# Designing a minibinder for a Haloferacaceae acetyltransferase

The target is an acetyltransferase (GNAT) domain-containing protein from Haloferacaceae.

Target sequence: MGTSHDADVRPATGGDLVAVMRLLDAAVLEADAAVVSDRIDEGAVLVADGDGRVVGALVLDADADTAHVDAVAVQTERRGRGIGSALVEAAAASVDGDLTAEFDERVRPFYESLGFDVSAADENSENSDRTRLRGRLRGSR

Starting binder: QTLFELLKSWNDEISFDEFYEKVEKFAKKEHPNIKFDESMRRLFRDVLDEIRKKRARGEDVDDLIYLVIKWFYRSNGIKYKR

Predicted structure:
């Protein structure tokens, strides 16, 4: 049985940098290209490849014992097809420990459906217009 | 000449290394403190390769050139207006 989505998830390579940056830019995520390039070299970026095109990306910050999802972006016309879930599931499978993320209330159901334990997050004062949430997915070890 | 015009002049008649040296010299003249590290070199290599591919497909490259300048300036704390 193959995947239930229309794209295959794989680690990003150097040839994916431009496509990843375009996805992040379209999602209004002001990512630093130098940081993303370093993450690709470290094996900390996953892409969803649909028909030879990069249609989704996930960027990890894996400096510590716990990997953090810095960004998830899926091409707008491809949303709702399980690509975001496949990216997060692959990220969880790629790390030895827990996986964390921060997000607003609007995406809470997405992370809860994947098994994240969700709590209130973030005492940074500048972005208090909405509730920020923190999710943690326990690693299987 | 602008950075946009320099990048648009890219073609296969010169090596990436030679062209990137021109980009570095131009950018440092405009912004003497601008940082050129290996991540930026990789970004420009990837973009110039994508420009080659787009041109081979008959596609316009102007938006990609604007994007790479935007990303490059962002890495240096410079806001680029199109």

All structures and binding changes here are computed predictions, not measurements.

## Mutant 1

Problem: Binder Leu67, in helix 4, rests against target Arg22. Is Leu67 to Lys a predicted upgrade over the starting design?

Solution: No, it's a large downgrade, and no reliable binding arrangement emerges. A positive lysine probably repels target Arg22.

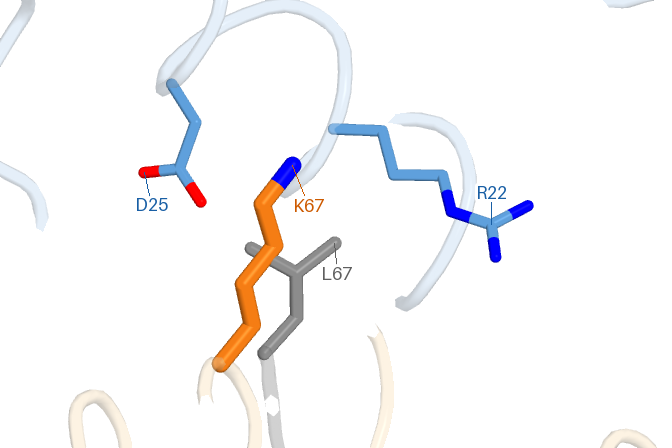
Leu67 to Lys near target Arg22 and Asp25, with the old side chain gray, the new one orange and target residues blue. Each close-up shows one of several predicted models, with close polar atoms joined by dashes; a bond that most other predictions lack is treated as absent in the text.

## Mutant 2

Problem: Binder Lys54, in helix 3, has no lasting contact with the target. Would Lys54 to Glu help or hurt the modelled interaction?

Solution: It helps, and this becomes the best design so far. Glu54 forms a salt bridge with target Arg22, so complementary charge likely explains the gain. Binder Leu64 also takes over from Leu67 in packing against that arginine.

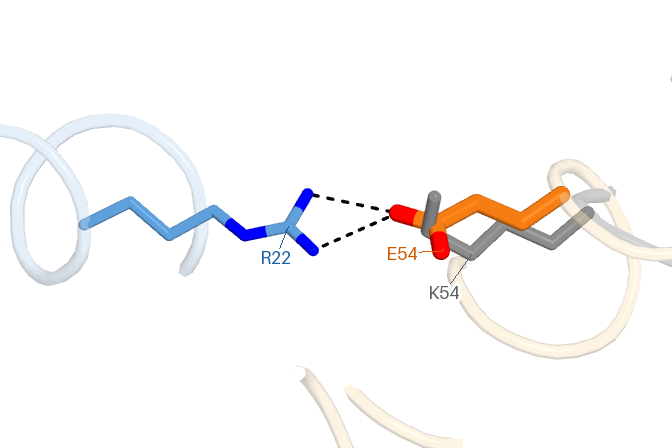
Lys54 to Glu, with target Arg22.

## Mutant 3

Problem: Binder Val47, in helix 3, sits against target Val18. Suppose someone swaps Val47 to Ile. Would that upgrade predicted binding?

Solution: No, it's a downgrade. Though larger, Ile47 only grazes target Val18, and binder Ser39 and Met40 lose their packing against target Ala34. The extra methyl group may disturb how the helix sits.

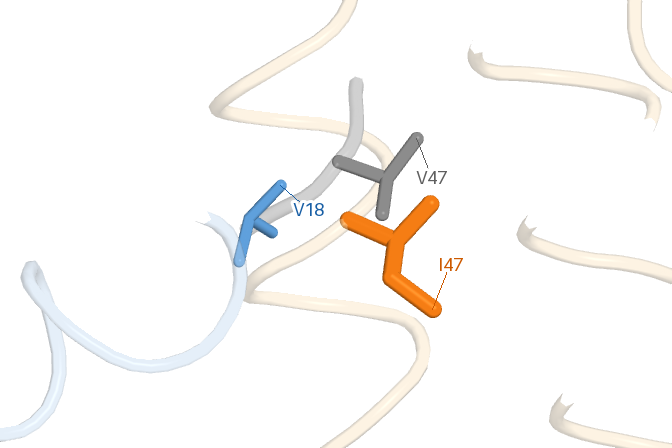
Val47 to Ile, with target Val18.

## Mutant 4

Problem: In helix 4, binder Lys70 and Arg74 form salt bridges with target Asp25. Arg74 also touches target Glu30 and hydrogen-bonds to the backbone of target Ala31. Is the target predicted to be bound less tightly after Lys70 to Val and Arg74 to Trp?

Solution: Yes, far less tightly. Val70 makes no lasting contact, Trp74 keeps only the packing against target Glu30, and the binder shifts position. Leaving target Asp25 without these positive partners is the likely cost.

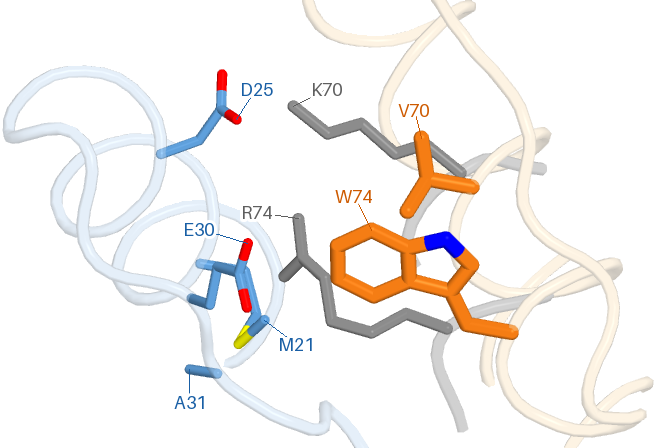
Lys70 to Val and Arg74 to Trp, with target Met21, Asp25, Glu30 and Ala31.

## Mutant 5

Problem: Binder Glu54 pairs with target Arg22, which binder Leu64 in helix 4 also touches. Is Glu54 to Asp with Leu64 to His a predicted upgrade over the best design so far?

Solution: No, it's a large downgrade, with no dependable model of the complex. The shorter aspartate may fall short of the arginine, or histidine may pack less well than leucine.

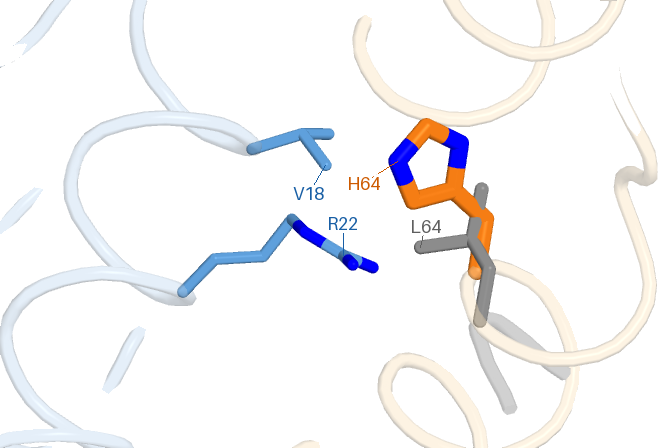
Leu64 to His, with target Val18 and Arg22.

## Mutant 6

Problem: Binder Tyr73, in helix 4, makes no consistent target contact. Would Tyr73 to Leu help or hurt the predicted interaction?

Solution: Neither, really, so tyrosine stays. Leu73 also misses the target, which probably explains the tolerance.

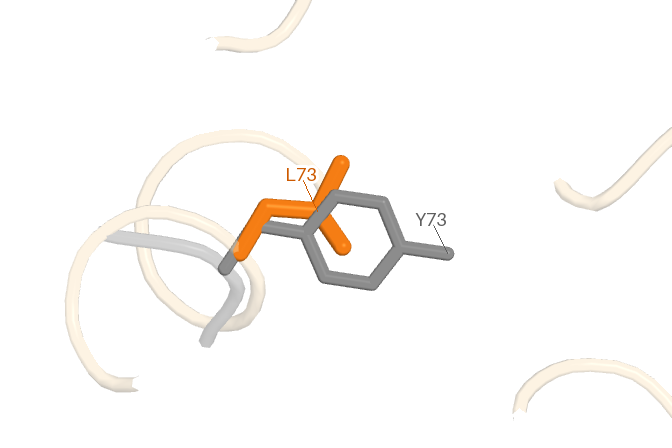
Tyr73 to Leu, with no target residue close enough to draw.

## Mutant 7

Problem: Binder Asp60 lies in a loop without steady target contacts, while Leu67 now only brushes target Arg22 and Asp25. Suppose Asp60 to Asn and Leu67 to Gln go in together. Would that upgrade predicted binding?

Solution: Yes, it's an upgrade, and both replacements are kept. Asn60 stays off the target, while Gln67 hydrogen-bonds to target Arg22. Binder Arg42, Asp46 and Glu50 gain packing against target Asp41, Gly14 and Val18, respectively. Unlike lysine, a neutral amide can accept a hydrogen bond from arginine, a plausible benefit, though neither replacement is tested alone.

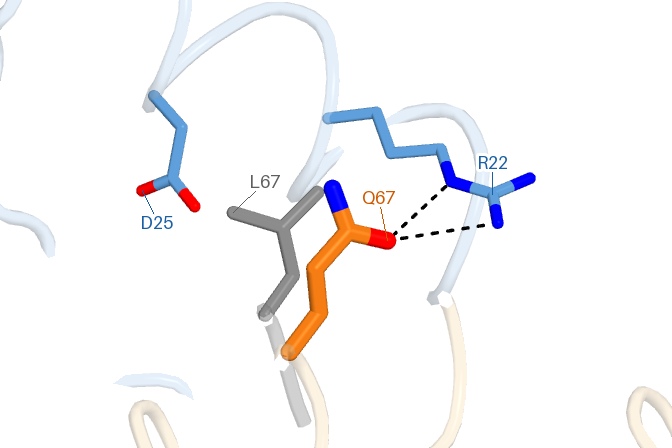
Leu67 to Gln, with target Arg22 and Asp25.

## Mutant 8

Problem: In helix 3, binder Arg42 forms a salt bridge with target Asp38 and leans on target Asp41, while Glu54 pairs with target Arg22. Is looser binding expected after Arg42 to Asn and Glu54 to Arg?

Solution: Yes, much looser, and the binder finds no convincing placement. Asn42 has no charge to offer the target's aspartates and Arg54 likely repels its arginine, so either could be responsible.

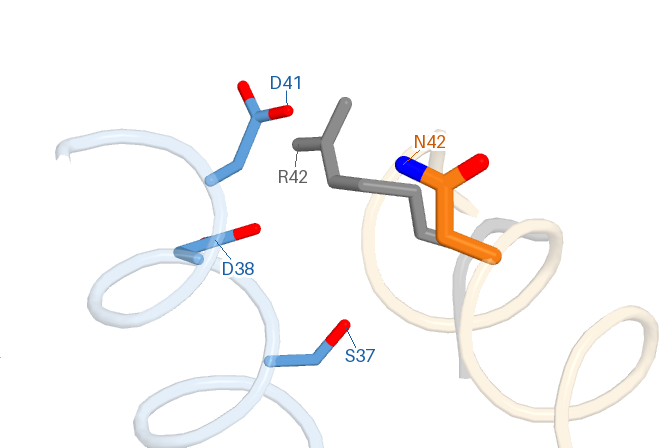
Arg42 to Asn, with the mutant laid onto the earlier design's pose beside target Ser37, Asp38 and Asp41.

## Mutant 9

Problem: Binder Gln67 hydrogen-bonds to target Arg22, and binder Arg74 engages target Asp25, Glu30 and Ala31. Is Gln67 to Tyr with Arg74 to Asp a predicted upgrade over the best design so far?

Solution: No, it's a large downgrade, and the binding geometry becomes uncertain. Asp74 would put negative charge beside an acidic patch, and the bulky tyrosine may add to the problem.

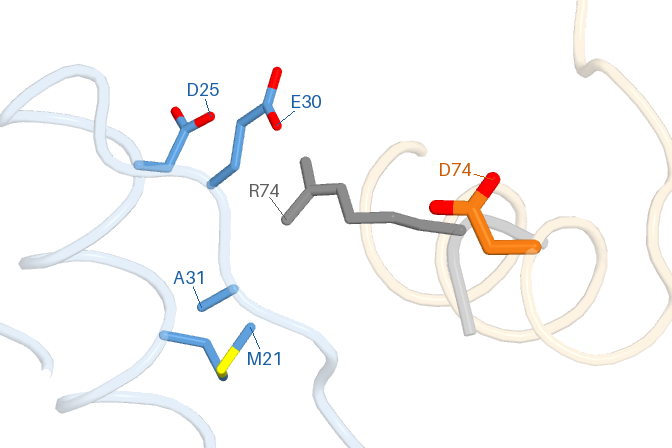
Arg74 to Asp, with target Met21, Asp25, Glu30 and Ala31.

## Mutant 10

Problem: Binder Phe72, in helix 4, has no regular contact with the target. Would Phe72 to Ile help or hurt modelled binding?

Solution: It hurts. Ile72 also stays off the target, yet binder Arg42 stops packing against target Asp41. The effect may be indirect, through the binder's internal packing.

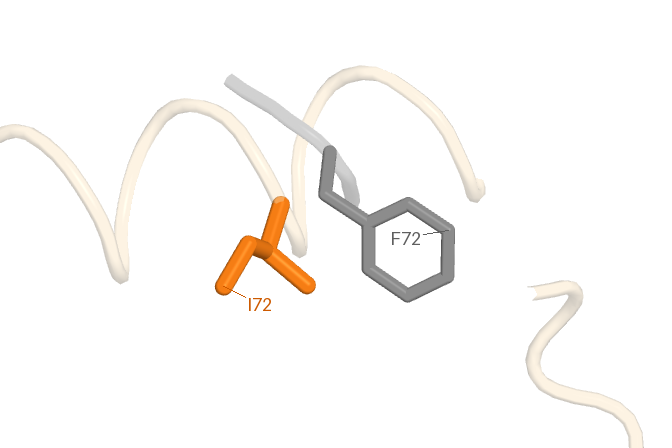
Phe72 to Ile, with no target residue within drawing range.

## Mutant 11

Problem: Binder Glu50, in helix 3, lies against target Val18. Suppose Glu50 to Gln is swapped in. Would that be a predicted upgrade?

Solution: Yes, and it becomes the best design so far. Gln50 touches the same valine, so the contacts don't explain the gain. A neutral side chain of similar shape may be easier to bury beside a hydrophobic residue.

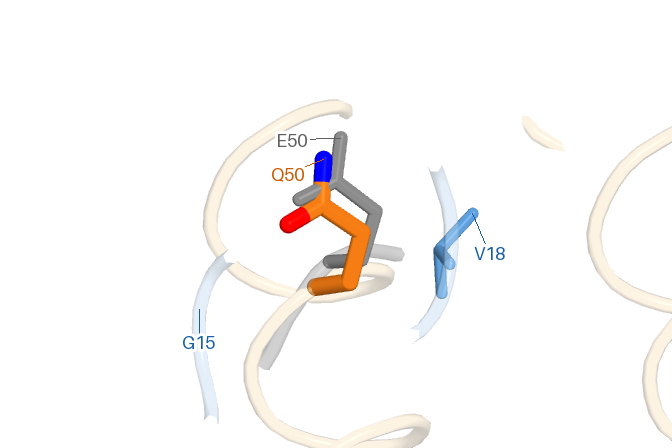
Glu50 to Gln, with target Gly15 and Val18.

## Mutant 12

Problem: Binder Asp46, in helix 3, fits against target Gly14 and Leu17. Is the target expected to be held less tightly after Asp46 to Ala?

Solution: Yes, less tightly. Ala46 keeps target Leu17 but loses Gly14, and binder Leu64 leaves target Val18. New contacts near target Ala34 and Ser37 apparently fail to compensate. Alanine may be too small to fill this spot.

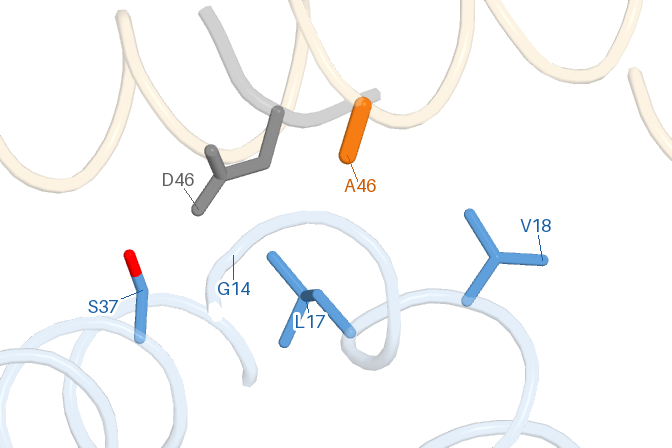
Asp46 to Ala, with target Gly14, Leu17, Val18 and Ser37.

## Mutant 13

Problem: Binder Lys28, in helix 2, has no steady partner on the target. Is Lys28 to Arg a predicted upgrade over the best design so far?

Solution: No, it's a sideways move and is not kept. Arginine preserves the charge and likewise stays out of the interface.

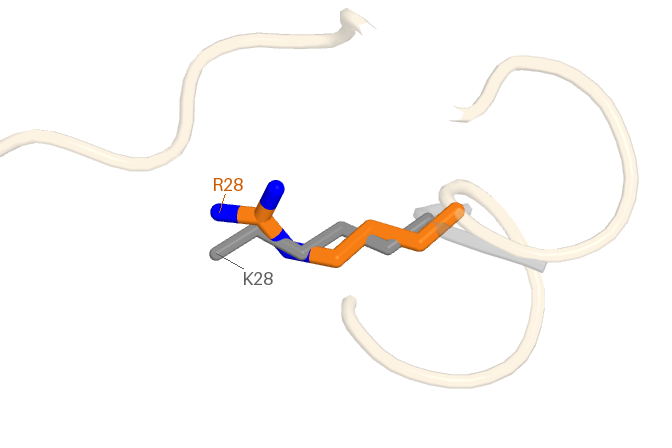
Lys28 to Arg, with no target residue near enough to show.

## Mutant 14

Problem: Binder Asp17, in helix 2, makes no lasting target contact, while binder Asp46 touches target Gly14 and Leu17. Would Asp17 to Glu with Asp46 to Ala help or hurt predicted binding?

Solution: They hurt. Glu17 stays off the target, and Ala46 again loses target Gly14. Since Asp46 to Ala hurts on its own, it probably accounts for the decline.

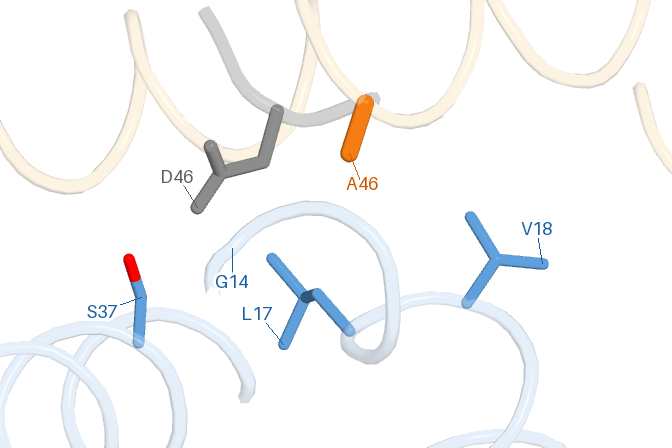
Asp46 to Ala, shown with target Gly14, Leu17, Val18 and Ser37.

## Mutant 15

Problem: Binder Arg42 now forms salt bridges with target Asp38 and Asp41, and binder Arg74 still engages target Asp25, Glu30 and Ala31. Suppose Arg42 to Gln and Arg74 to Lys are made together. Would modelled binding get an upgrade?

Solution: No, a downgrade. Gln42 only skims target Ser37 and Asp41, and Lys74 hardly reaches target Glu30 and Ala31. Lysine keeps the charge but not the salt bridge, suggesting that arginine's reach and shape matter, though the two effects can't be separated.

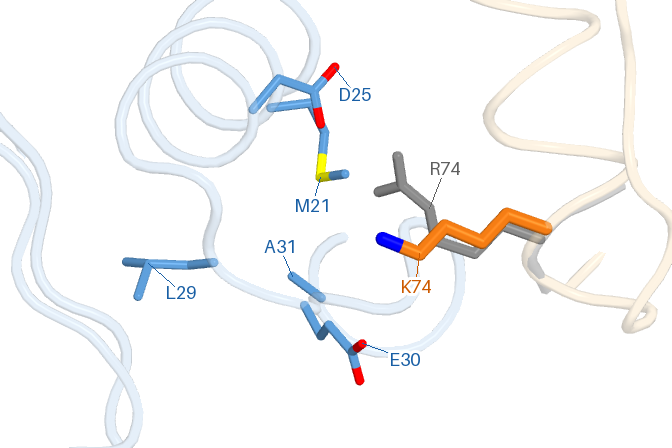
Arg74 to Lys, with target Met21, Asp25, Leu29, Glu30 and Ala31.

## Mutant 16

Problem: Binder Leu7, in helix 1, has no consistent target contact. Is binding predicted to be less tight after Leu7 to Gln?

Solution: Yes, far less tight. Gln7 also misses the target, but helix 3 contacts rearrange: binder Ser39 loses its hydrogen bond to target Asp38, and Asp46 leaves target Gly14. A polar residue here may unsettle the binder's hydrophobic core.

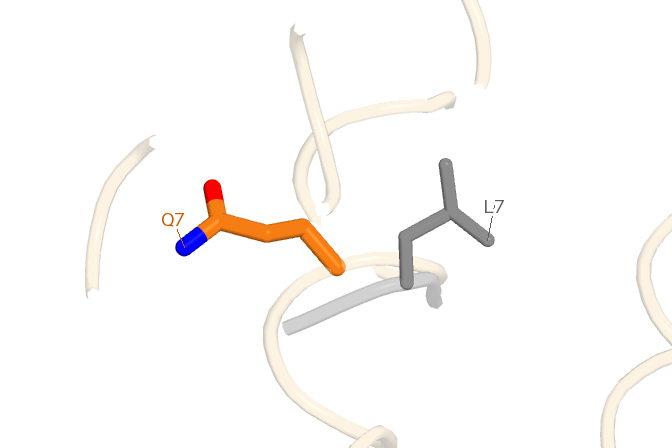
Leu7 to Gln, with the old binder laid onto the new pose and no target residue close enough to draw.

## Mutant 17

Problem: Binder Lys25, in helix 2, does not steadily touch the target. Is Lys25 to Ala a predicted upgrade over the best design so far?

Solution: No, it makes little difference, and lysine stays. Ala25 has no target partner either, and alanine generally suits a helix.

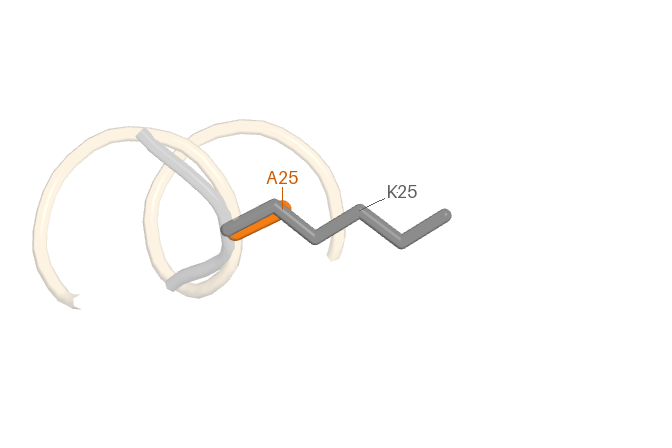
Lys25 to Ala, with no target residue close enough to show.

## Mutant 18

Problem: Binder Arg42 pairs with target Asp38 and Asp41, and binder Arg74 with target Asp25. Would Arg42 to His with Arg74 to Thr help or hurt the computed interaction?

Solution: They hurt. His42 manages a hydrogen bond to target Asp41, while Thr74 loses steady contact. These shorter, largely uncharged side chains seem poor substitutes for arginine beside acidic residues.

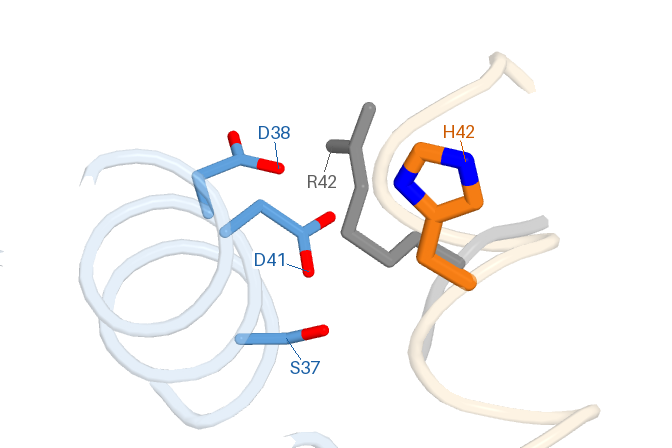
Arg42 to His, with target Ser37, Asp38 and Asp41.

## Mutant 19

Problem: Binder Arg42 pairs with target Asp38 and Asp41, and binder Glu54 with target Arg22. Suppose Arg42 to Gln and Glu54 to Trp are swapped in. Would that upgrade predicted binding?

Solution: No, it's a large downgrade. Gln42 just brushes target Ser37 and Asp41, and Trp54 lies against target Arg22 without a salt bridge. Losing charge pairing at both ends of the helix 3 contact surface is the likely cause.

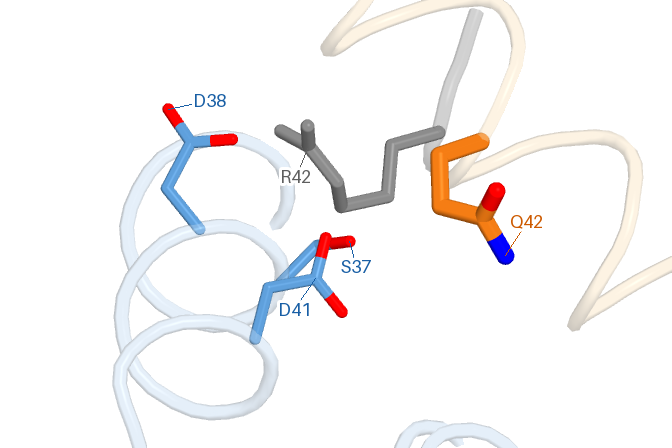
Arg42 to Gln, with target Ser37, Asp38 and Asp41.

## What this target wants

The best design overall is mutant 11, carrying Glu50 to Gln, Lys54 to Glu, Asp60 to Asn and Leu67 to Gln. Its predicted binding is far better than the starting design's, and its interface is modelled with confidence.

Final binder: QTLFELLKSWNDEISFDEFYEKVEKFAKKEHPNIKFDESMRRLFRDVLDQIRKERARGENVDDLIYQVIKWFYRSNGIKYKR

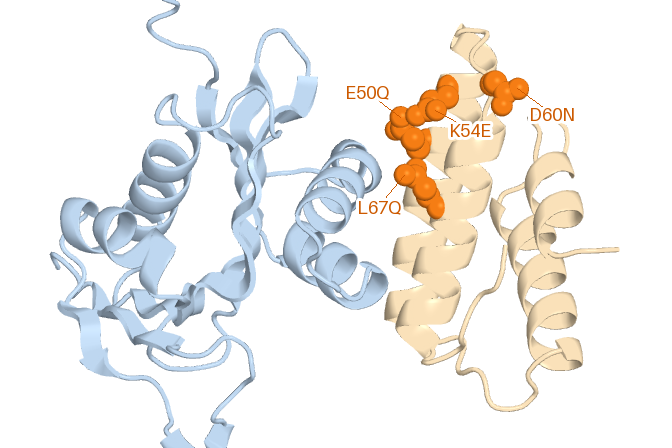
The final complex, with the target pale blue, the binder pale orange and side chains that differ from the start as orange spheres.

The predictions favor a binder whose helices 3 and 4 match the target's charges. Binder Arg42 serves target Asp38 and Asp41, while Lys70 and Arg74 serve target Asp25. Every mutant replacing either arginine fares worse, though always with a second replacement. Target Arg22 favors glutamate at binder position 54 and appears to suit a neutral glutamine at 67.

Among these charges, binder Trp71 covers target Val18, Met21, Arg22 and Ala33, and Leu43 meets target Ala33 and Ala34. Binder Leu64 and Gln50 rest against target Val18, and Asp46 fits beside target Gly14 and Leu17. Binder Ser39 and Ser75 hydrogen-bond to target Asp38 and Asp32, respectively. Trp71, Leu43 and these serines are never replaced, so their importance is inferred from contacts alone.

The predictions argue against positive charge facing target Arg22, removing the positive partners of the target's aspartates, alanine at binder position 46 and isoleucine at 47. They also favor keeping binder Leu7 and Phe72, which probably support the fold behind the interface.